# Editing a nanobody against endonuclease MutS2

The target, endonuclease MutS2: MKVEIDIHGLTEQMAIKTLEKFIVSCDKSISEIVVIHGYHGGNALKDMVRNPNKLRSKKIRKRKLSLNQGETILQLY

The starting nanobody, numbered sequentially along its chain: QVQLQESGGGLVQPGGSLRLSCAASGLISDLNYMSWYRQAPGKERELVATTGKISPNPQYADSVKGRFTISRDNAKNTVSLQMNSLKPEDTAVYYCNLLDLGDDEPEHYWGQGTQVTVSS

Modelled complex:
């Protein structure tokens, strides 16, 4: 199952905290998270979601790039 | 503290329909998801359908796609599950769930459950 979370408009620090909570709280049937972060207002959230040193979680198997520049897919274990 | 109250369960024949409702009360941030889970006897609880307040695109378990519809009334903090074309395999206790990401501690809040029985 895929679920969406929209973090555009959050500060980077709030977005990290929100994503960490969501990843920990996801039901085991959720195999992917579609992170909606945008790109027109800058790349900070996109770069954070794709950076394992900024967004850290043992549950993230892979950070998949999307043809939609405003989205990143987190594949979960 | 958030409280959830389910309603709408019952006994129906195969092919029948039911509509579950869940009302949430208490302080709830905008970063929340409301979901329906179900648990059949001797089985693990499974996620059936979910929708977020800010991310409202609904998601469904494969076993219910095309038969069940989750909908949400944000003004009343109420979520509903329209269940059509019910099968004996849908027999379970159905639980309303709220996940609030706005708190310092992420928490799932659970209703008491409502029984759905599809007689064969």
């Amino acid at each position: 199952m895929k679920v969406e979370i929209d973090i555009h408009g959050l500060t980077e620090q709030m977005a990290i905290k929100t994503l960490e909570k969501f990843i920990v709280s996801c039901d085991k049937s959720i195999s992917e998270i579609v992170v909606i972060h945008g790109y027109h207002g800058g790349n900070a959230l996109k770069d954070m979601v794709r950076n394992p040193n900024k967004l850290r979680s043992k549950k993230i198997r892979k950070r998949k790039l999307s043809l939609n520049q405003g989205e990143t897919i987190l594949q979960l274990y | 503290q958030v409280q959830l109250q389910e309603s709408g369960g019952g006994l129906v024949q195969p092919g029948g329909s039911l509509r579950l409702s869940c009302a949430a009360s208490g302080l709830i941030s905008d970063l929340n998801y409301m979901s329906w889970y179900r648990q059949a006897p001797g089985k693990e609880r499974e996620l059936v359908a979910t929708t977020g307040k800010i991310s409202p695109n609904p998601q469904y378990a494969d076993s219910v796609k095309g038969r069940f519809t989750i909908s949400r009334d944000n003004a009343k903090n109420t979520v509903s599950l329209q269940m059509n074309s019910l099968k004996p395999e849908d027999t379970a206790v159905y639980y309303c769930n709220l996940l609030d990401l706005g708190d310092d501690e992420p928490e799932h809040y659970w209703g008491q459950g409502t029984q759905v029985t599809v007689s064969s």

All structures here, and all verdicts on whether an edit strengthens, weakens or maintains binding, are computed rather than measured.

## S55->E, L99->Y and H108->Q

Q: In the binder's CDR2, S55 touches target E4 and hydrogen-bonds to the D6 backbone. In CDR3, L99 rests on target F22 and S25, and H108 bonds to the S25 backbone. How do glutamate, tyrosine and glutamine fare in their places?

A: The variant ranks far lower than the template, meaning the best design so far, here the starting nanobody. It cannot be placed reliably on the target, so crowding by tyrosine or repulsion between glutamate and target E4 are only guesses.

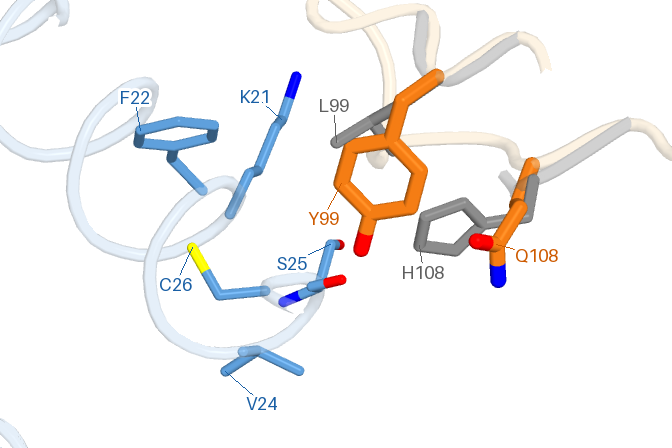
L99->Y and H108->Q overlaid on the template's pose near target K21, F22 and S25, with old side chains gray, new ones orange and target residues blue. The close-ups each come from a single predicted structure, whose polar contacts are dashed; the text goes by what most predictions agree on, which may be fewer bonds.

## I54->L

Q: Binder I54, in CDR2, only grazes target D6. What happens with its isomer, leucine?

A: The predicted effect is positive, and this variant becomes the template. L54 lies against target I5 and forms a backbone-to-backbone hydrogen bond with D6, while binder S55 gives up its own bond there. Binder P56 gains contact with target E4 and D6. Moving the side chain's branch away from the backbone may let the loop fit this target strand more closely.

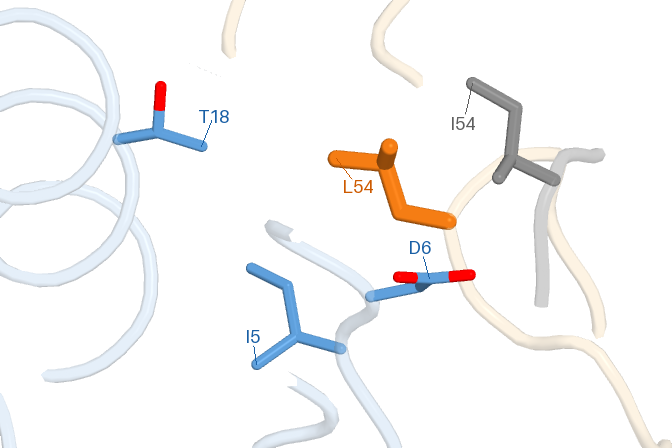
I54->L beside target I5, D6 and T18.

## L54->D, G102->S and H108->S

Q: Binder L54 holds target I5 and D6, G102 in CDR3 brushes target K21, and H108 bonds to the target's S25 backbone. What do an aspartate and two serines do?

A: They make a poorer predicted binder. None of the new residues keeps a stable contact, and the nanobody shifts on the target. Aspartate seems ill suited to hydrophobic I5 and acidic D6, though the serines may share the blame.

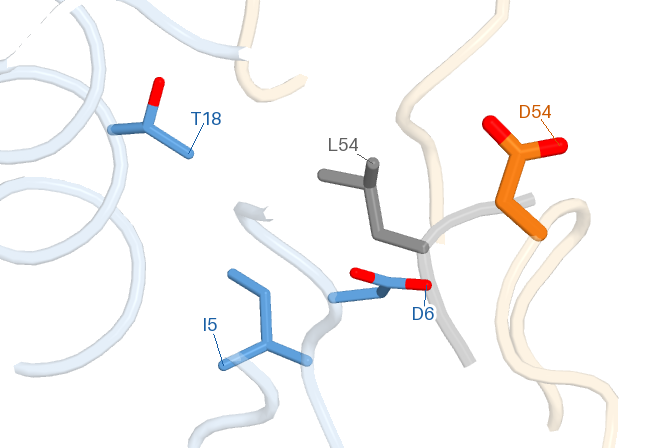
L54->D with target I5, D6 and T18.

## L54->M, S55->G and L101->I

Q: Next to binder L54 and its hold on target I5 and D6, S55 skims target E4. In CDR3, L101 sits against target K21 and F22, its backbone bonding to K21. What if they become methionine, glycine and isoleucine?

A: The result is far inferior by the score. M54 and I101 keep the old contacts and both add target T18, although binder P56 leaves target E4 and D6. The contacts hardly explain so large a drop; glycine may loosen the loop.

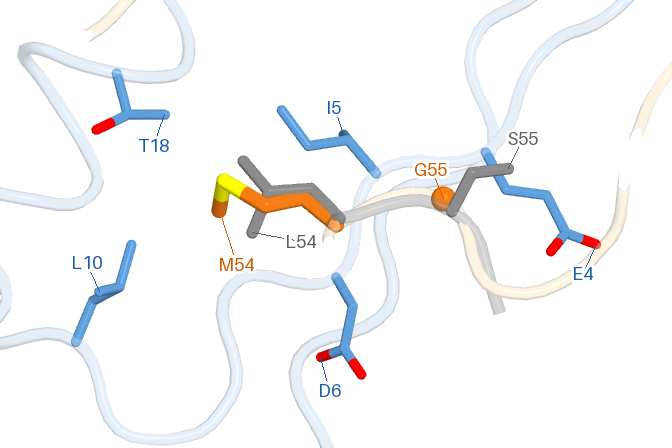
L54->M and S55->G near target E4, I5, D6 and T18.

## D30->N

Q: Binder D30, in CDR1, has no lasting contact with the target. Does neutral asparagine change anything?

A: The variant ranks about level with the template, and D30 stays. N30 finds no partner either, which suggests that this charge matters little.

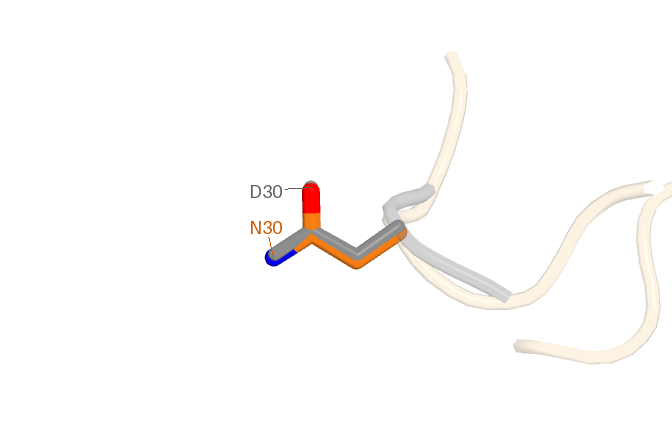
D30->N, with no target residue near enough to draw.

## D103->S and H108->L

Q: In CDR3, the backbone of D103 bonds to target K21, while H108 bonds to the backbone of target S25. How do serine at 103 and leucine at 108 compare?

A: The predicted effect is strongly negative. S103 keeps the backbone bond, but leucine's side chain cannot hydrogen-bond and loses touch with the target. Binder L54 also lets go of target I5 and D6. The histidine's removal is the likelier cause, though it is not tested alone.

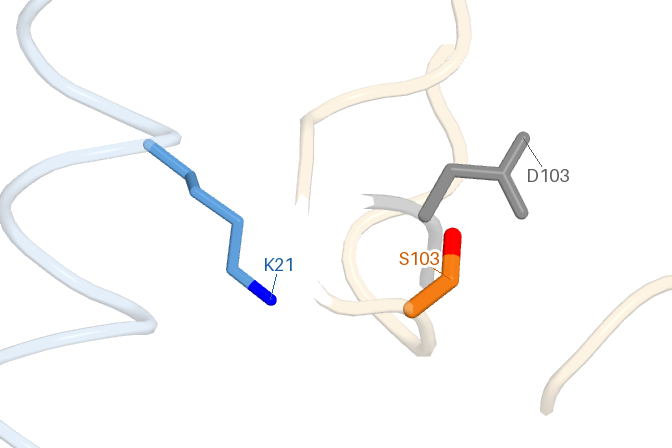
D103->S next to target K21.

## N57->T

Q: Binder N57, in CDR2, bonds to target E4 through its backbone. What does threonine do here?

A: The predicted effect is neutral, so the template is unchanged. T57 keeps that bond and adds another to E4 through its hydroxyl. The new bond may merely replace one with water.

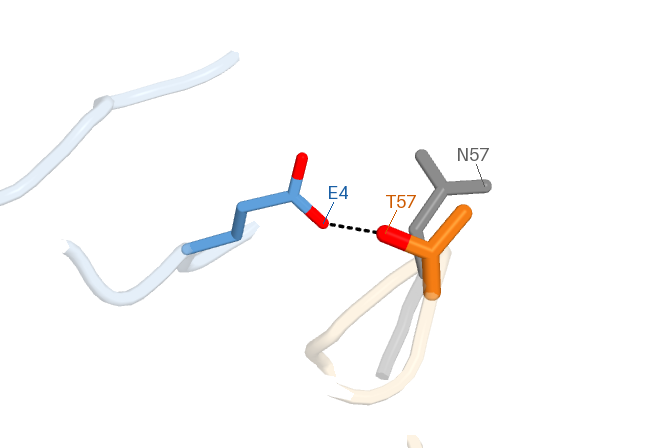
N57->T beside target E4.

## L31->M, P56->R and D103->G

Q: L31 in CDR1 has no regular partner, P56 in CDR2 touches target E4, D6 and I36, and the backbone of binder D103 bonds to target K21. What comes of methionine, arginine and glycine, respectively?

A: This variant ranks higher, and all three edits carry forward. R56 forms salt bridges with target E4 and E71, bonds to E4 through its backbone and still touches I36. M31 reaches target T18, and G103 retains the K21 bond. Arginine plausibly suits this acidic patch, offering a positive charge and the backbone NH that proline lacks, but its share cannot be separated from the other edits.

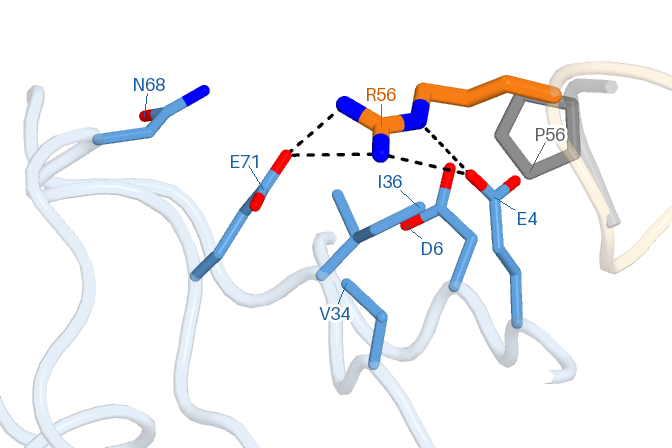
P56->R among target E4, D6, I36 and E71.

## D30->N beside M31

Q: Binder D30 still lacks a steady target partner, but its neighbor is now methionine. How does asparagine do in this setting?

A: Predicted binding is again about the same, and the edit is left out. N30 stays off the interface, so there is probably little for it to change.

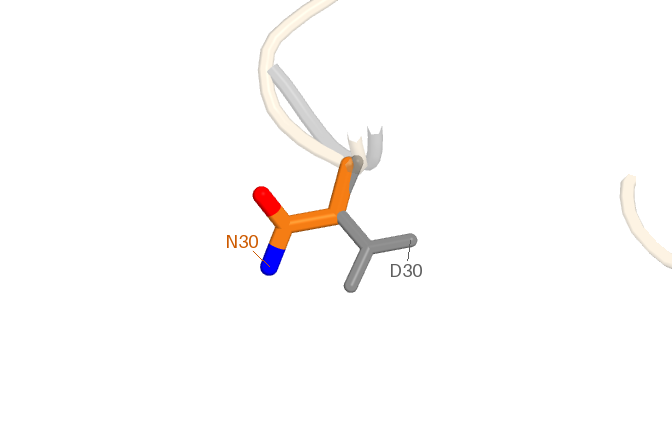
D30->N, with no target residue in drawing range.

## Q59->H

Q: Binder Q59, in CDR2, leans on target E4. What is the effect of histidine?

A: The two designs are comparable by the score, and Q59 remains. H59 lies along target K2, V3 and E4 and bonds to the K2 backbone. Framework losses may offset this: binder R45 drops its salt bridge with target D27, and binder L47 its bond to target S29.

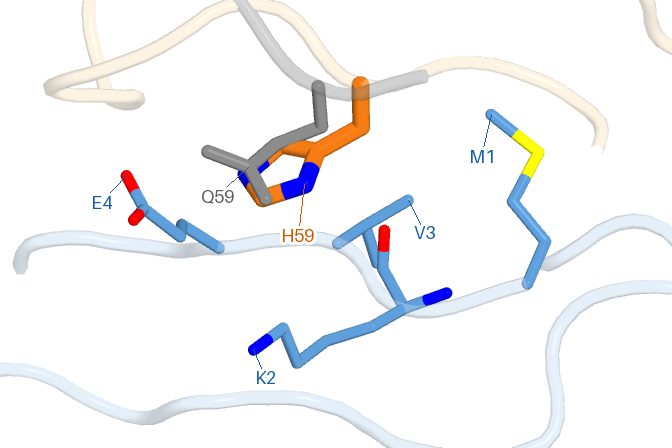
Q59->H along target M1, K2, V3 and E4.

## Y33->R, S55->N and L101->N

Q: Y33 in CDR1 bonds to the target's E4 backbone and rests on F22. Binder S55 now bonds to E4 too, and L101 engages target K21 and F22. What follows from arginine at 33 and asparagine at the other two?

A: A much poorer predicted binder results, with no dependable pose. Two of the side chains covering target F22 become charged or strongly polar, which may break up a hydrophobic patch.

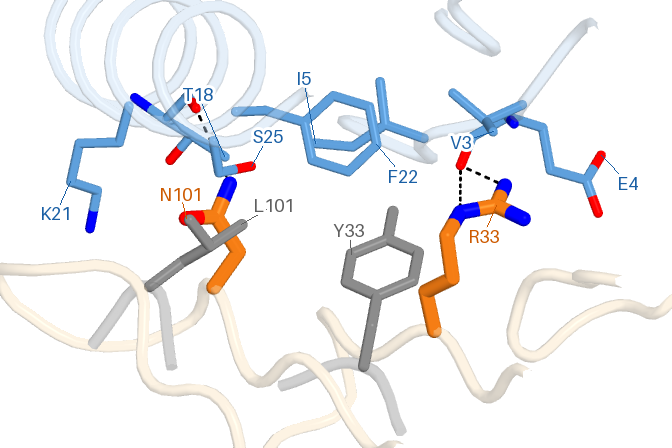
L101->N and Y33->R around target E4, K21 and F22.

## L54->I, S55->Y and Q59->I

Q: In CDR2, L54 meets target I5 and D6, while S55 and Q59 both contact target E4. How does restoring isoleucine at 54 work alongside tyrosine at 55 and isoleucine at 59?

A: The combination ranks much lower. I54 disengages, Y55 touches target E4, and I59 moves onto target M1, K2 and V3. Binder H108 also loses its bond to target S25. This fits the earlier preference for leucine at 54, though the other edits may deepen the fall.

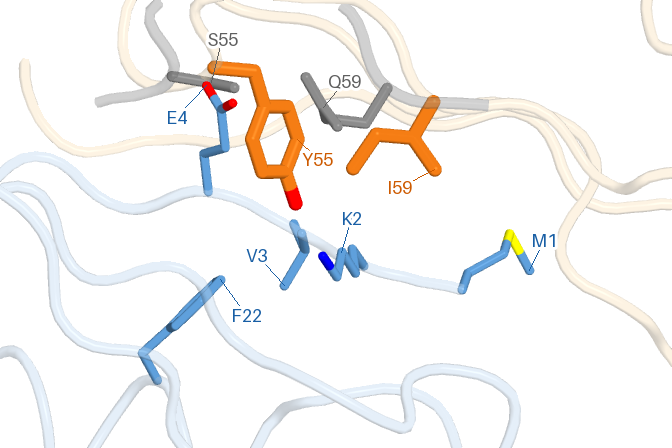
Q59->I and S55->Y near target M1, K2, V3 and E4.

## L99->V, L101->Q and D104->N

Q: In CDR3, L99 covers target F22 and S25, L101 covers K21 and F22, and D104 just reaches K21. What if they become valine, glutamine and asparagine?

A: By the score this is greatly inferior, and no trustworthy pose emerges. Shortening one leucine and making the other polar probably strips hydrophobic cover from target F22.

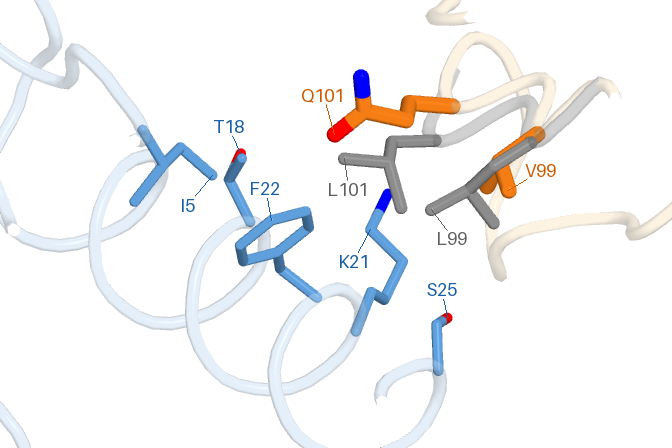
L101->Q and L99->V overlaid on the template's pose, near target K21, F22 and S25.

## G52->S and N57->T

Q: In CDR2, G52 makes no persistent target contact, and N57 now only brushes target E4. What do serine at 52 and threonine at 57 bring?

A: The pair is superior by the score and enters the template. The contacts do not show why, since S52 stays off the target and T57 scarcely meets E4. Threonine alone is neutral in an earlier template, so serine may be steadying the loop, but neither edit is isolated here.

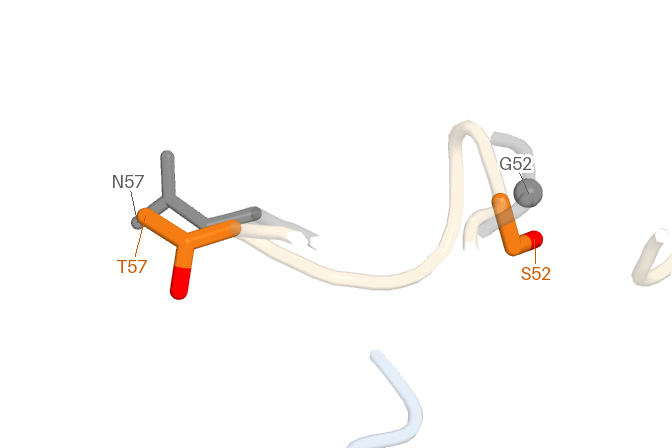
N57->T and G52->S, with no target residue close enough to show.

## T57->K

Q: Binder T57 makes only glancing contact with target E4. Does a positively charged lysine alter the picture?

A: The ranking hardly moves, and T57 is kept. K57 is just as peripheral and forms no salt bridge, so a nearby opposite charge appears insufficient by itself.

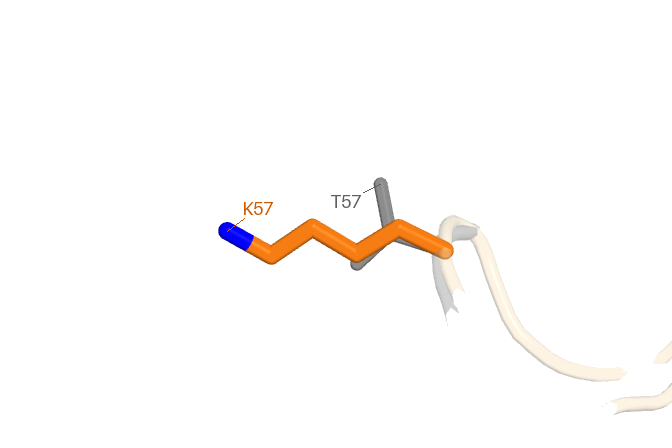
T57->K, with the target too distant to draw.

## L54->S, R56->N and L101->V

Q: Binder L54 contacts target I5 and D6, R56 pairs with target E4 and E71, and L101 holds target K21 and F22. How do the smaller serine, asparagine and valine perform?

A: The predicted effect is large and negative. S54 and N56 only graze target D6 and E4, respectively, and V101 keeps F22 but loses K21. These side chains are probably too short to reach as their predecessors do, and asparagine cannot replace the charge.

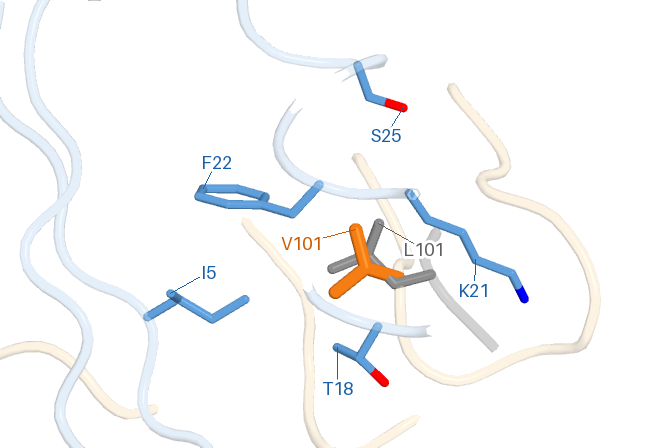
L101->V facing target T18, K21 and F22.

## L99->I

Q: Binder L99 lies against target F22 and S25. What changes with isoleucine?

A: It is about an equal predicted binder, and leucine stays. I99 keeps S25 but leaves F22, while framework Y37 gains a hydrogen bond to target D27. Either that gain compensates, or this particular F22 contact is dispensable.

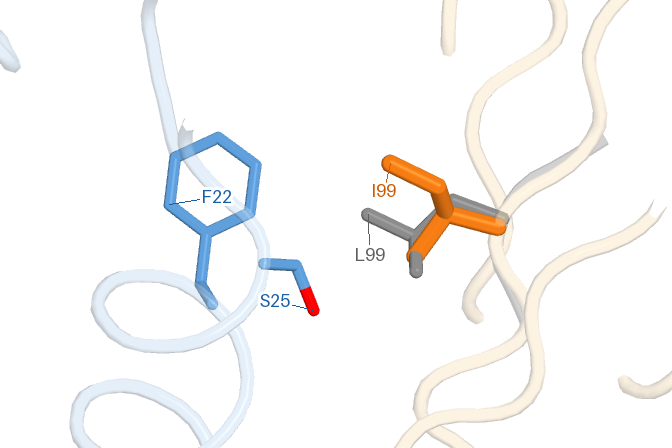
L99->I beside target F22 and S25.

## Y33->M and S55->Y

Q: Binder Y33 touches target F22 and bonds to the E4 backbone, and binder S55 also bonds to E4. What happens with methionine at 33 and tyrosine at 55?

A: The variant ranks far lower. M33 still touches F22, and Y55 spreads over target V3, I5 and F22, but both hydrogen bonds to E4 vanish, as does the one from binder R56's backbone. Extra hydrophobic contact apparently cannot replace this polar network.

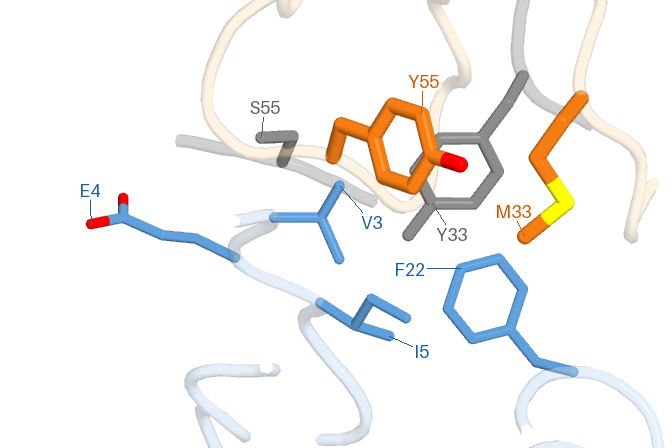
S55->Y and Y33->M with target V3, E4, I5 and F22.

## The design with L31->M, G52->S, I54->L, P56->R, N57->T and D103->G

The best design overall is the template that emerges from G52->S and N57->T. It ranks far higher than the starting nanobody, and its interface is predicted with confidence.

Its sequence: QVQLQESGGGLVQPGGSLRLSCAASGLISDMNYMSWYRQAPGKERELVATTSKLSRTPQYADSVKGRFTISRDNAKNTVSLQMNSLKPEDTAVYYCNLLDLGGDEPEHYWGQGTQVTVSS

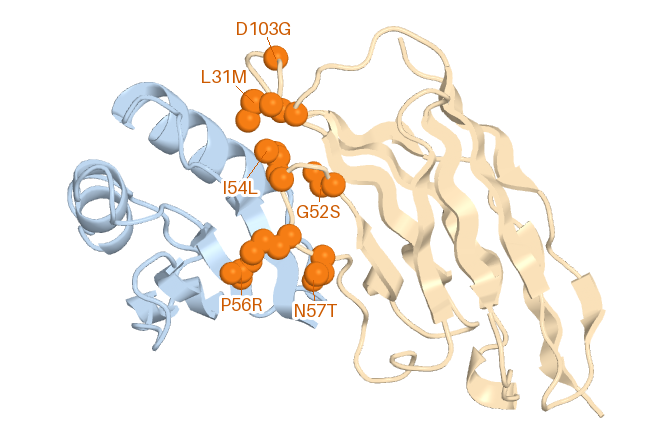
The whole final complex, with the target pale blue, the binder pale orange and side chains that differ from the start as orange spheres.

## What this target wants from a binder

Along the target strand from E4 to D6, the predictions favor hydrogen bonds supported by close packing. Leucine at binder position 54 is the only gain traced to a single edit. Binder Y33 and S55 supply hydroxyls to target E4, and the long, positive R56 reaches both E4 and E71.

On the target helix carrying K21, F22 and S25, they favor binder Y33's aromatic ring, leucine at 101, leucine or isoleucine at 99, and histidine at 108. Binder M31 adds contact with target T18, and position 103 bonds through its backbone, so glycine can serve. In the framework, unedited E44 pairs with target K28, and L47 covers target M1 and I30.

The predictions disfavor variants that put small polar residues at binder position 54 or replace Y33, S55, L101 or H108, though all such evidence comes from combined edits. Additional contacts alone, as seen at binder positions 57 and 59, need not improve predicted binding.